# Nanobody design against a Hyphomicrobiales thioredoxin domain-containing protein

The target was a thioredoxin domain-containing protein from Hyphomicrobiales.

Target sequence: MTFAVLTRRGAIAGIAAALTASTTLAQAEDPPAVTLDKLLEATDVPDLWIGDPTAKVTIVEYASLTCTHCARFHEDVWPELRKRYVDTGKIRFVLREFPLDPLSLAAFMLARAAGADRREAYVDAFFRKQSEWAFNGRPLDTMPALTAQLGMKREEFDAVLKNEALLTSISQVRVRAQSQFGVNSTPTFFVGTERLVGARPIANFEAAIAAQG

Starting nanobody, numbered sequentially along the chain: QVQLQESGGGLEQAGDSLRLSCAASGLTSDFNPMGWFRQAPGKEREFVAYIIIILDVTYYTNSVKGRFTISRDNAKNTVYLQMNSLKPEDTAVYYCARGKDFLGNRGNYDFYYWGQGTQVTVSS

The two are predicted to dock like this:
């Protein structure tokens, strides 16, 4: 009689309560349809594309700077992908913010505040030195030490973290990705409109690029 | 299970100071914000202040900025609201809350964990 009600109680302790409704089997709904126009629509948080603006194929990455799989992609795949496809004009690439925690949110704020011409260097440093700042429990010591190596004074560091408008803007990048594009993990890539989830070998990107033409 | 316990409410005169405390117990993370909300009779609950503990970064609603200070204990399990220069408009039940997600600002977040509230009354 009330089995449907029981399936809403925590931990689904009543897993066996799923009767003919079998609504639990409907959890495998397809992600939202993604169109290139919607994916590339301008927002108040500008995309900082890498590569030739006339390149016909786009890659959008949603990443967190504290995500170990994102750092692995950055270390193992991105240098070759950039050299062979971005620098040759075959694709253009953008990393969009999908912070999984406040440390990644802060790191993205710092990268944006450094300016468009320095954001890539900040992102690179945060990924390459991820173990030094993201996992040691002392981010208020280690993050400003890293950004100081990139030329950011401590006063600027402190002011950036208090910038509520910037925090809100970057948070909305994640919210939009979740609600409009069904992004729920990092890294998630769109090669054109083709979704690739997780840190994938370069061959997967090559296949997806070829499929776009 | 996170449990939040407020204390320190009471009756004060306009211009006085009062310090509220919020003790947290259970599974907690320094990543999620803790904050103070208040609700006057017949009004919606409104944001007062919050702190992102791991970053020691604080935010305030405009009406309390410069008068109220949110802070944390060195042990990181207690959050305080120091309320100076109290006004009759500060009269409300004050709630401690902890967010389920770091996504946030002063907006309407899904704060999952709430204390029972403590009454602050400011007489003119």
């Amino acid at each position: 009689m009330t089995f449907a009600v029981l399936t809403r109680r925590g931990a689904i302790a009543g897993i066996a309560a799923a009767l003919t409704a079998s609504t639990t089997l409907a959890q495998a709904e397809d992600p939202p349809a993604v169109t290139l126009d919607k994916l590339l629509e301008a927002t108040d948080v500008p995309d900082l594309w890498i590569g030739d603006p006339t390149a016909k194929v786009t890659i959008v990455e949603y990443a967190s700077l504290t995500c170990t799989h994102c750092a692995r992609f950055h270390e193992d795949v991105w240098p070759e992908l950039r050299k062979r496809y971005v620098d040759t004009g075959k694709i253009r690439f953008v990393l969009r913010e999908f912070p999984l925690d406040p440390l990644s949110l802060a790191a993205f704020m710092l990268a944006r505040a450094a300016g468009a011409d320095r954001r890539e260097a900040y992102v690179d440093a945060f990924f390459r030195k991820q173990s030094e700042w993201a996992f040691n429990g002392r981010p208020l010591d280690t993050m400003p030490a890293l950004t100081a190596q990139l030329g950011m004074k401590r006063e600027e560091f402190d002011a950036v973290l208090k910038n509520e408008a910037l925090l809100t803007s970057i948070s909305q990048v994640r919210v939009r990705a979740q609600s409009q594009f069904g992004v729920n993990s990092t890294p998630t890539f769109f090669v054109g409109t083709e979704r690739l989830v997780g840190a994938r070998p370069i061959a997967n990107f090559e296949a997806a690029i070829a499929a776009q033409g | 299970q996170v449990q939040l316990q407020e204390s320190g409410g009471g009756l004060e005169q306009a211009g006085d100071s009062l310090r509220l405390s919020c003790a947290a117990s259970g599974l907690t993370s320094d990543f999620n914000p803790m904050g103070w909300f208040r609700q006057a009779p017949g009004k919606e609950r409104e944001f007062v202040a919050y702190i992102i503990i791991i970053l020691d970064v604080t935010y305030y609603t405009n009406s309390v900025k410069g008068r109220f200070t949110i802070s944390r204990d060195n042990a990181k399990n207690t959050v305080y609201l120091q309320m100076n220069s109290l006004k009759p408009e500060d009269t409300a039940v004050y709630y401690c809350a902890r967010g389920k997600d770091f996504l946030g600002n002063r907006g309407n977040y899904d704060f999952y964990y709430w204390g029972q509230g403590t009454q602050v009354t400011v007489s003119s």

All structures here were computed rather than measured, so every effect on binding is a prediction.

1. Phe31Met/Leu103Ile ranked lower than the starting design, which served as the reference. The binder's Phe31, in CDR1, had rested on target Asp101, Pro102 and Leu103, while its Leu103, in CDR3, lay against target Arg174. The mutant could not be placed reliably on the target. Both replacements were hydrophobic, which suggested that shape mattered too, although the two mutations could not be judged separately.

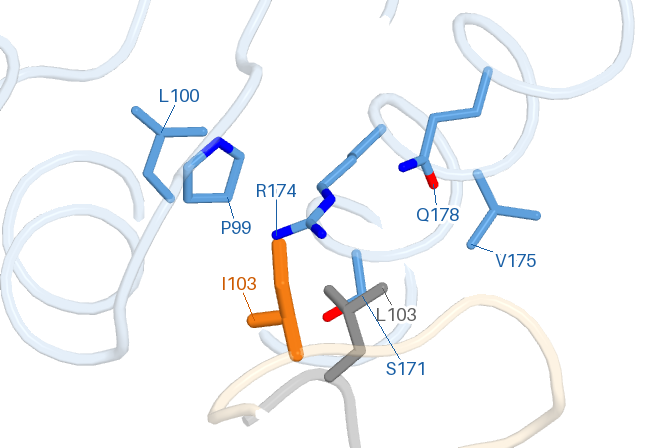
Leu103Ile overlaid on the earlier pose near target Ser171, Arg174 and Val175, with the old side chain gray, the new one orange and target residues blue. These views use one predicted model apiece and draw its polar contacts as dashes; the description keeps to bonds found in a majority of the models.

2. Asp56Tyr lowered the predicted affinity. The original aspartate in CDR2 only grazed target Leu140, and the tyrosine version had no dependable binding arrangement. The mutation removed a charge and added a large ring, but so marginal a contact did not explain the loss.

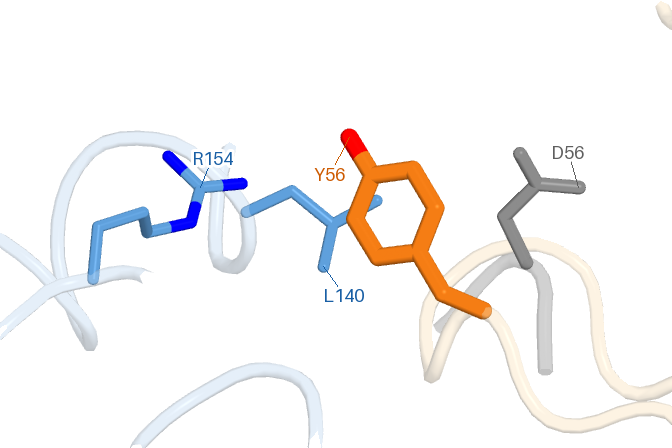
Asp56Tyr overlaid on the earlier pose, with target Leu140 and Arg154.

3. Leu55Asn/Leu103Phe was a far poorer predicted binder. The binder's Leu55, in CDR2, had covered a nonpolar patch formed by target Pro102, Leu103 and Ala106, and its Leu103 had met target Arg174. The mutant's position on the target was uncertain. A polar amide would be a poor match for that patch, but the bulkier ring in CDR3 may also have contributed.

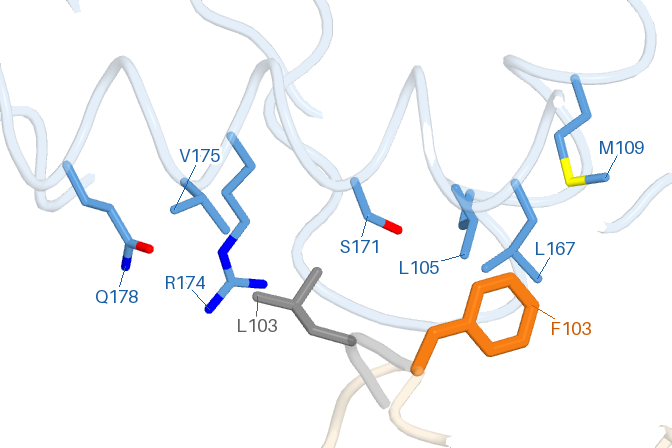
Leu103Phe overlaid on the earlier pose, with target Ser171, Arg174 and Val175 among the residues drawn.

4. Phe102Ser was expected to hurt binding. This CDR3 phenylalanine had spread across target Pro99, Leu100, Asp101, Pro102 and Leu105 and reached Arg174. With serine, no convincing complex emerged. A small polar side chain presumably could not replace the broad surface that the ring laid against this target loop.

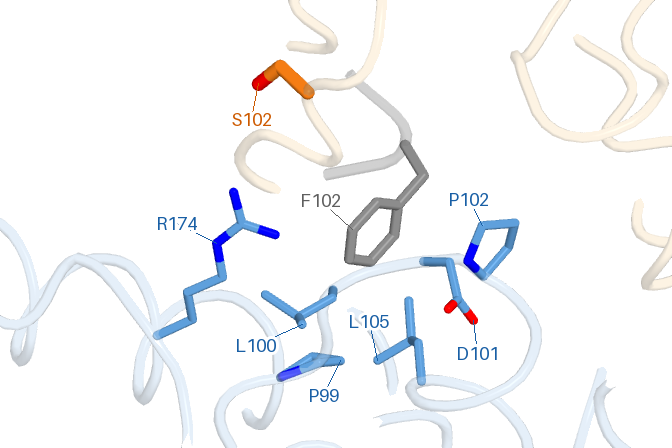
Phe102Ser overlaid on the earlier pose, with target Pro99 through Pro102, Leu105 and Arg174.

5. With Phe31Lys, predicted affinity decreased sharply. The phenylalanine had packed against target Asp101, Pro102 and Leu103, whereas the lysine mutant could not be docked with confidence. Lysine might in principle have paired with the aspartate, but the result suggested that covering the neighboring proline and leucine with a ring mattered more.

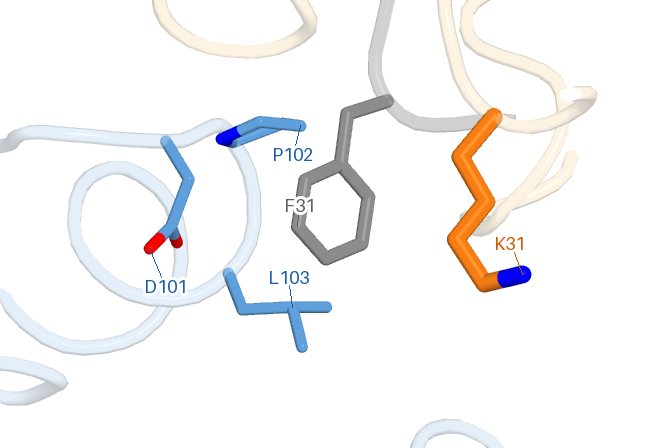
Phe31Lys overlaid on the earlier pose, with target Asp101, Pro102 and Leu103.

6. Asp56Asn/Arg106Tyr ranked below the reference. The binder's Asp56 had only brushed target Leu140, but its Arg106, in CDR3, had formed a salt bridge with target Glu164. The mutant's pose was unreliable. Tyrosine cannot preserve that charge pair, which was one plausible cause, though position 56 had already proved sensitive on its own.

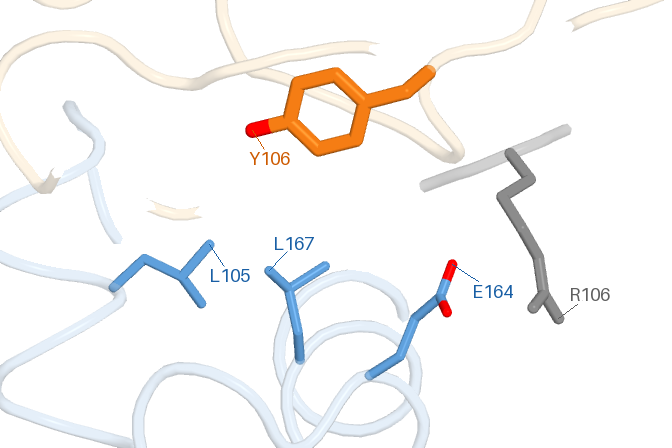
Arg106Tyr overlaid on the earlier pose, with target Leu105, Glu164 and Leu167.

7. Predicted affinity was lower for Leu103Lys. The binder's leucine had leaned on target Arg174, and the replacement left the complex poorly defined. Lysine would have brought a positive charge close to the arginine. Isoleucine and phenylalanine had also appeared here in poorer designs, so leucine's particular fit may have mattered, but only lysine was tested alone.

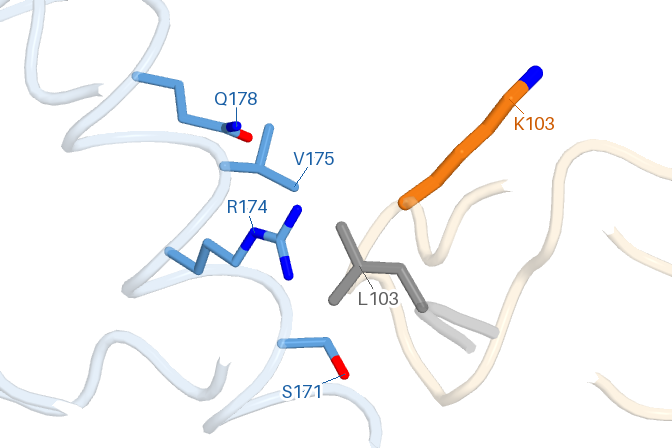
Leu103Lys overlaid on the earlier pose, with target Ser171, Arg174, Val175 and Gln178.

8. Leu55Ile ranked far lower, and the starting design remained the reference. The leucine's packing against target Pro102, Leu103 and Ala106 gave way to a complex too uncertain to interpret. Isoleucine has the same size and similar hydrophobicity but branches closer to the backbone. Taken with design 3, this suggested a need for both leucine's nonpolar character and its shape.

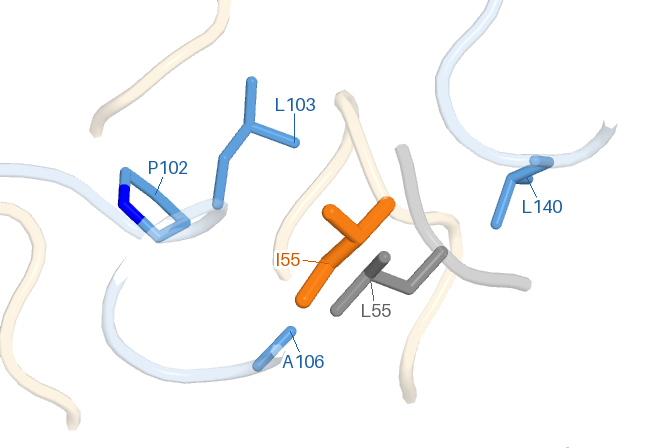
Leu55Ile, with target Pro102, Leu103, Ala106 and Leu140.

9. Asn105Pro greatly increased the predicted affinity and became the reference. The CDR3 asparagine had made no consistent target contact, and the proline only skimmed target Val175, but the nanobody settled into a different pose. Binder Tyr59 gained packing on target Lys162, and binder Arg106 gained a backbone hydrogen bond to target Gln172. Meanwhile, binder Leu55, Tyr59 and Phe102 lost contact with target Ala106, Leu167 and Arg174, respectively. Because proline restricts the backbone, the benefit probably came from holding CDR3 in a favorable shape.

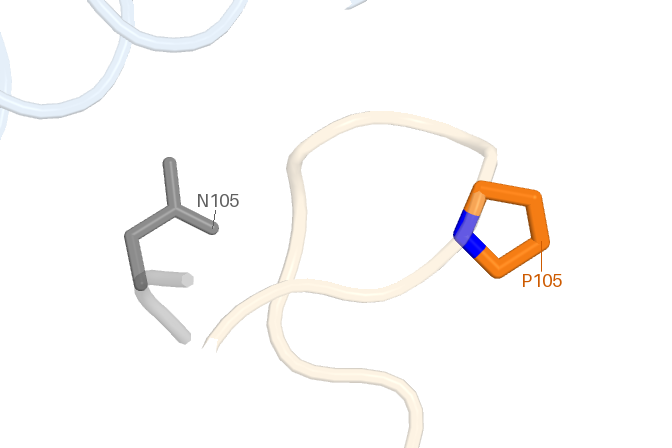
Asn105Pro, with the old binder overlaid on the new pose and no target residue close enough to draw.

10. Tyr109Glu was a poorer predicted binder than the new reference. The CDR3 tyrosine had packed on target Leu167, while the glutamate found no stable partner. The pose moved, restoring the three contacts lost in design 9 but breaking the backbone hydrogen bond between binder Arg106 and target Gln172. A charged side chain was apparently a poor substitute for a ring beside a leucine, and the recovered packing did not compensate.

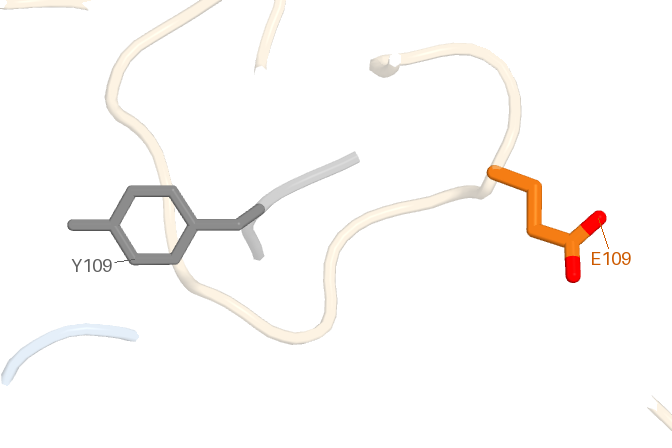
Tyr109Glu, with the old binder overlaid on the new pose and no target residue within drawing range.

11. Asn108Asp/Tyr109Glu was expected to hurt binding substantially. Binder position 108 had no lasting target contact before or after, and position 109 again lost target Leu167. In the altered pose, binder Phe31 left target Leu103, and binder Arg106 lost its bond to target Gln172. The drop exceeded that of Tyr109Glu alone, perhaps because adjacent negative charges disturbed CDR3.

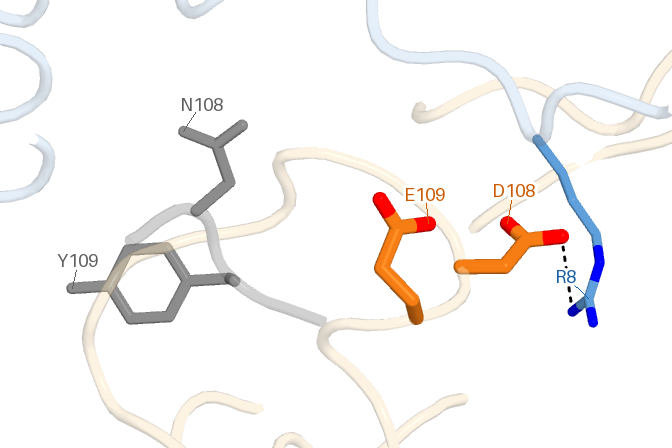
Asn108Asp/Tyr109Glu, with the old binder overlaid on the new pose and target Arg8 drawn.

12. Gly99Ala/Tyr109Glu also ranked far lower. Neither glycine nor alanine at binder position 99 engaged the target steadily, and the glutamate did not replace the tyrosine's packing. The nanobody shifted and lost the same Phe31 and Arg106 contacts as in design 11, although its Tyr59 regained target Leu167. Alanine seemed to add to the penalty, possibly because the base of CDR3 needed glycine's small size or backbone freedom.

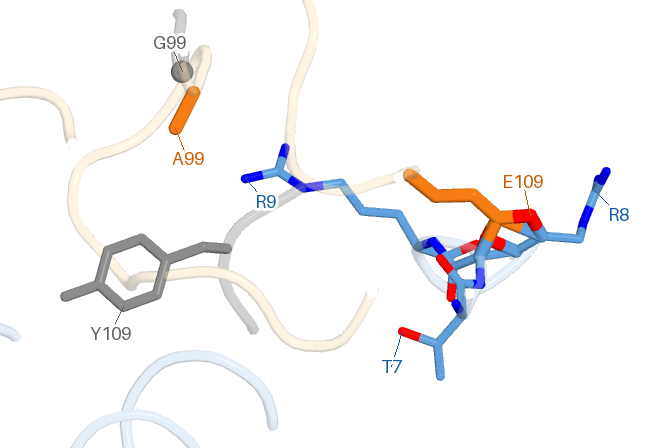
Gly99Ala/Tyr109Glu, with the old binder overlaid on the new pose and target Thr7, Arg8 and Arg9 drawn.

13. Thr58Ala was a better predicted binder and was carried forward, together with Pro105, as the reference. This CDR2 position made no regular target contact with either side chain. The pose nevertheless adjusted, and the neighboring binder Tyr59 recovered its packing on target Leu167. The effect was therefore probably indirect, with the smaller residue letting CDR2 sit differently.

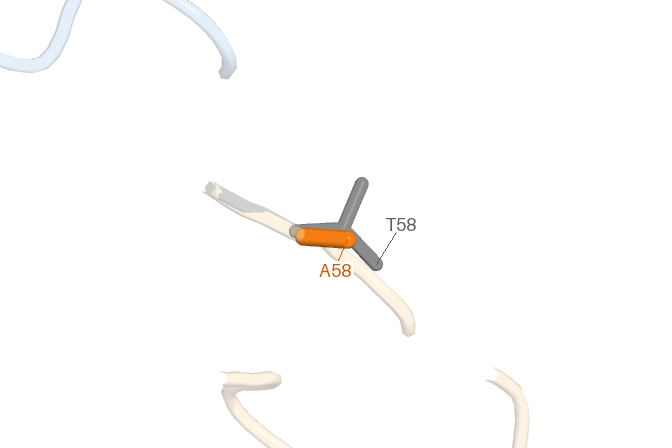
Thr58Ala, with the old binder overlaid on the new pose and no target residue near enough to show.

14. Predicted affinity increased with Tyr59Phe/Phe102Trp, and both mutations entered the reference. Binder Phe59 kept the packing on target Lys162, Glu164 and Leu167 but, lacking the hydroxyl, gave up the hydrogen bond to the backbone of target Leu161. Binder Trp102 still covered target Pro99 through Pro102 and Leu105, and it added a hydrogen bond to the backbone of target Leu100, as its indole NH allows. Binder Tyr109 also gained contact with target Phe3. This design alone could not divide the credit between the mutations.

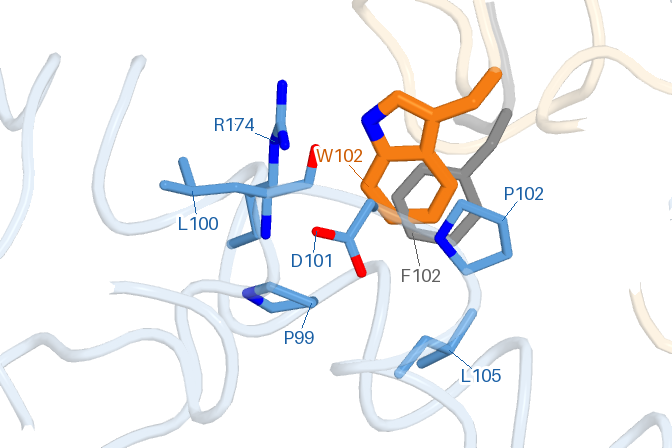
Phe102Trp, with target Pro99 through Pro102, Leu105 and Arg174.

15. Phe59Trp ranked lower than the reference. The larger ring kept target Glu164 and Leu167 but lost Lys162. Elsewhere, binder Ile54 came away from target Pro102, and binder Leu103 from target Ser171. Tyrosine and phenylalanine had both been accommodated here, so the double ring was probably too bulky to fit without loosening other contacts.

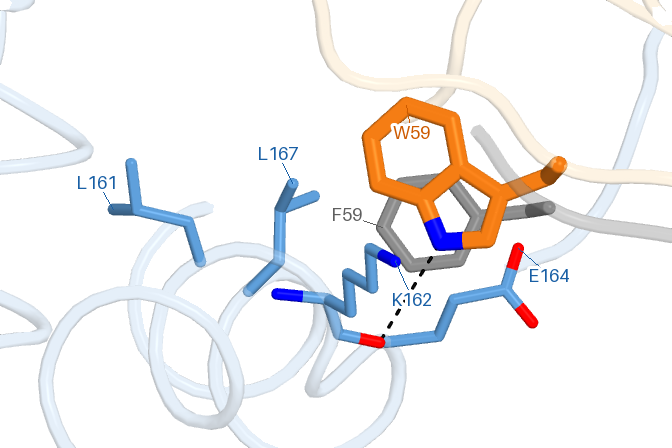
Phe59Trp, with target Leu161, Lys162, Glu164 and Leu167.

16. The reversion Trp102Phe decreased the predicted affinity. Phenylalanine packed against the same target residues but could not form the hydrogen bond to the backbone of target Leu100. The pose changed as well: binder Phe47 and Tyr50 lost target Phe3, while binder Tyr109 left target Met1 and gained Leu167. With Phe59 held constant, this comparison showed that the tryptophan itself was favored, plausibly for its hydrogen bond and larger surface.

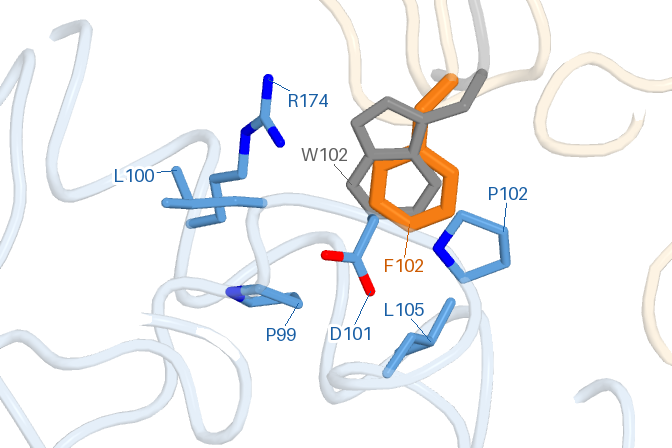
Trp102Phe, with target Pro99 through Pro102, Leu105 and Arg174.

17. Trp102Lys was a much poorer predicted binder and was not kept. Lysine made only glancing contact with target Leu100, giving up both the broad packing and the hydrogen bond. As the nanobody shifted, its Leu103 moved from target Ser171 to Pro99 and its Tyr109 reached target Pro102, while its Phe47 and Ile54 lost target Phe3 and Pro102, respectively. Like serine in design 4, lysine apparently could not stand in for an aromatic face.

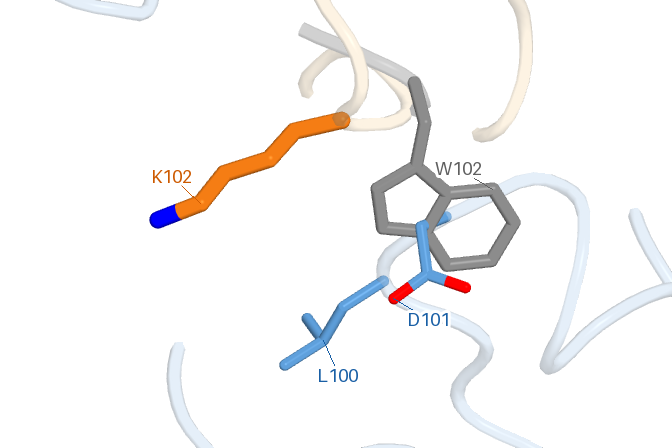
Trp102Lys, with the old binder overlaid on the new pose and target Leu100 and Asp101 drawn.

The best design overall was design 14, carrying Thr58Ala/Tyr59Phe/Phe102Trp/Asn105Pro. It ranked far higher than the starting nanobody, and its interface was modeled with confidence.

Final sequence: QVQLQESGGGLEQAGDSLRLSCAASGLTSDFNPMGWFRQAPGKEREFVAYIIIILDVAFYTNSVKGRFTISRDNAKNTVYLQMNSLKPEDTAVYYCARGKDWLGPRGNYDFYYWGQGTQVTVSS

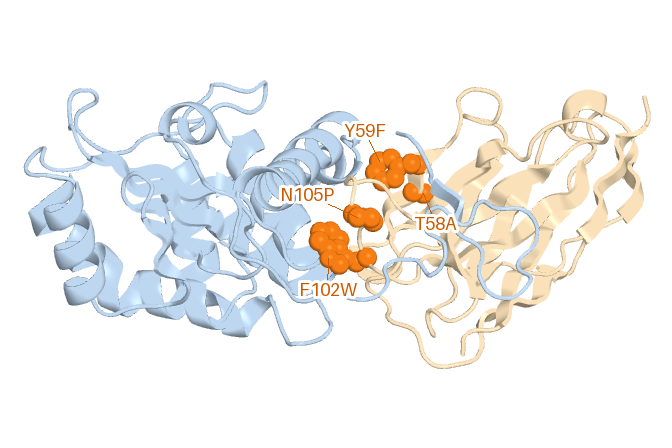
The whole final complex, with the target pale blue, the binder pale orange and the side chains that differ from the start shown as orange spheres.

The predictions favored a binder that covered the target's Pro99 to Ala106 stretch with well-fitted hydrophobic side chains. Binder position 102 needed an aromatic ring, preferably tryptophan, which combined packing with a hydrogen bond to the backbone of target Leu100. Binder Phe31, Ile52, Ile54 and Leu55 gathered around target Pro102, with phenylalanine preferred at 31 and specifically leucine at 55.

At a second patch, formed by target Leu161, Lys162, Glu164 and Leu167, the favored arrangement was binder Val57 beside a single aromatic ring at 59, with binder Tyr50 hydrogen-bonding to the glutamate. Binder Leu103 and Arg106 met target Ser171 and Gln172, respectively. Binder Phe47, Tyr50, Tyr109 and Phe111 also packed on target Phe3, though that contact deserved caution because chain ends are often mobile. Proline at binder position 105 and alanine at 58 were favored despite little or no direct contact, probably because they helped position the loops.

The changes to avoid in the binder, by these predictions, were lysine at 31, 102 or 103, serine at 102, isoleucine at 55, tyrosine at 56 and tryptophan at 59. Glutamate at 109 was also disfavored, especially alongside Asp108 or Ala99.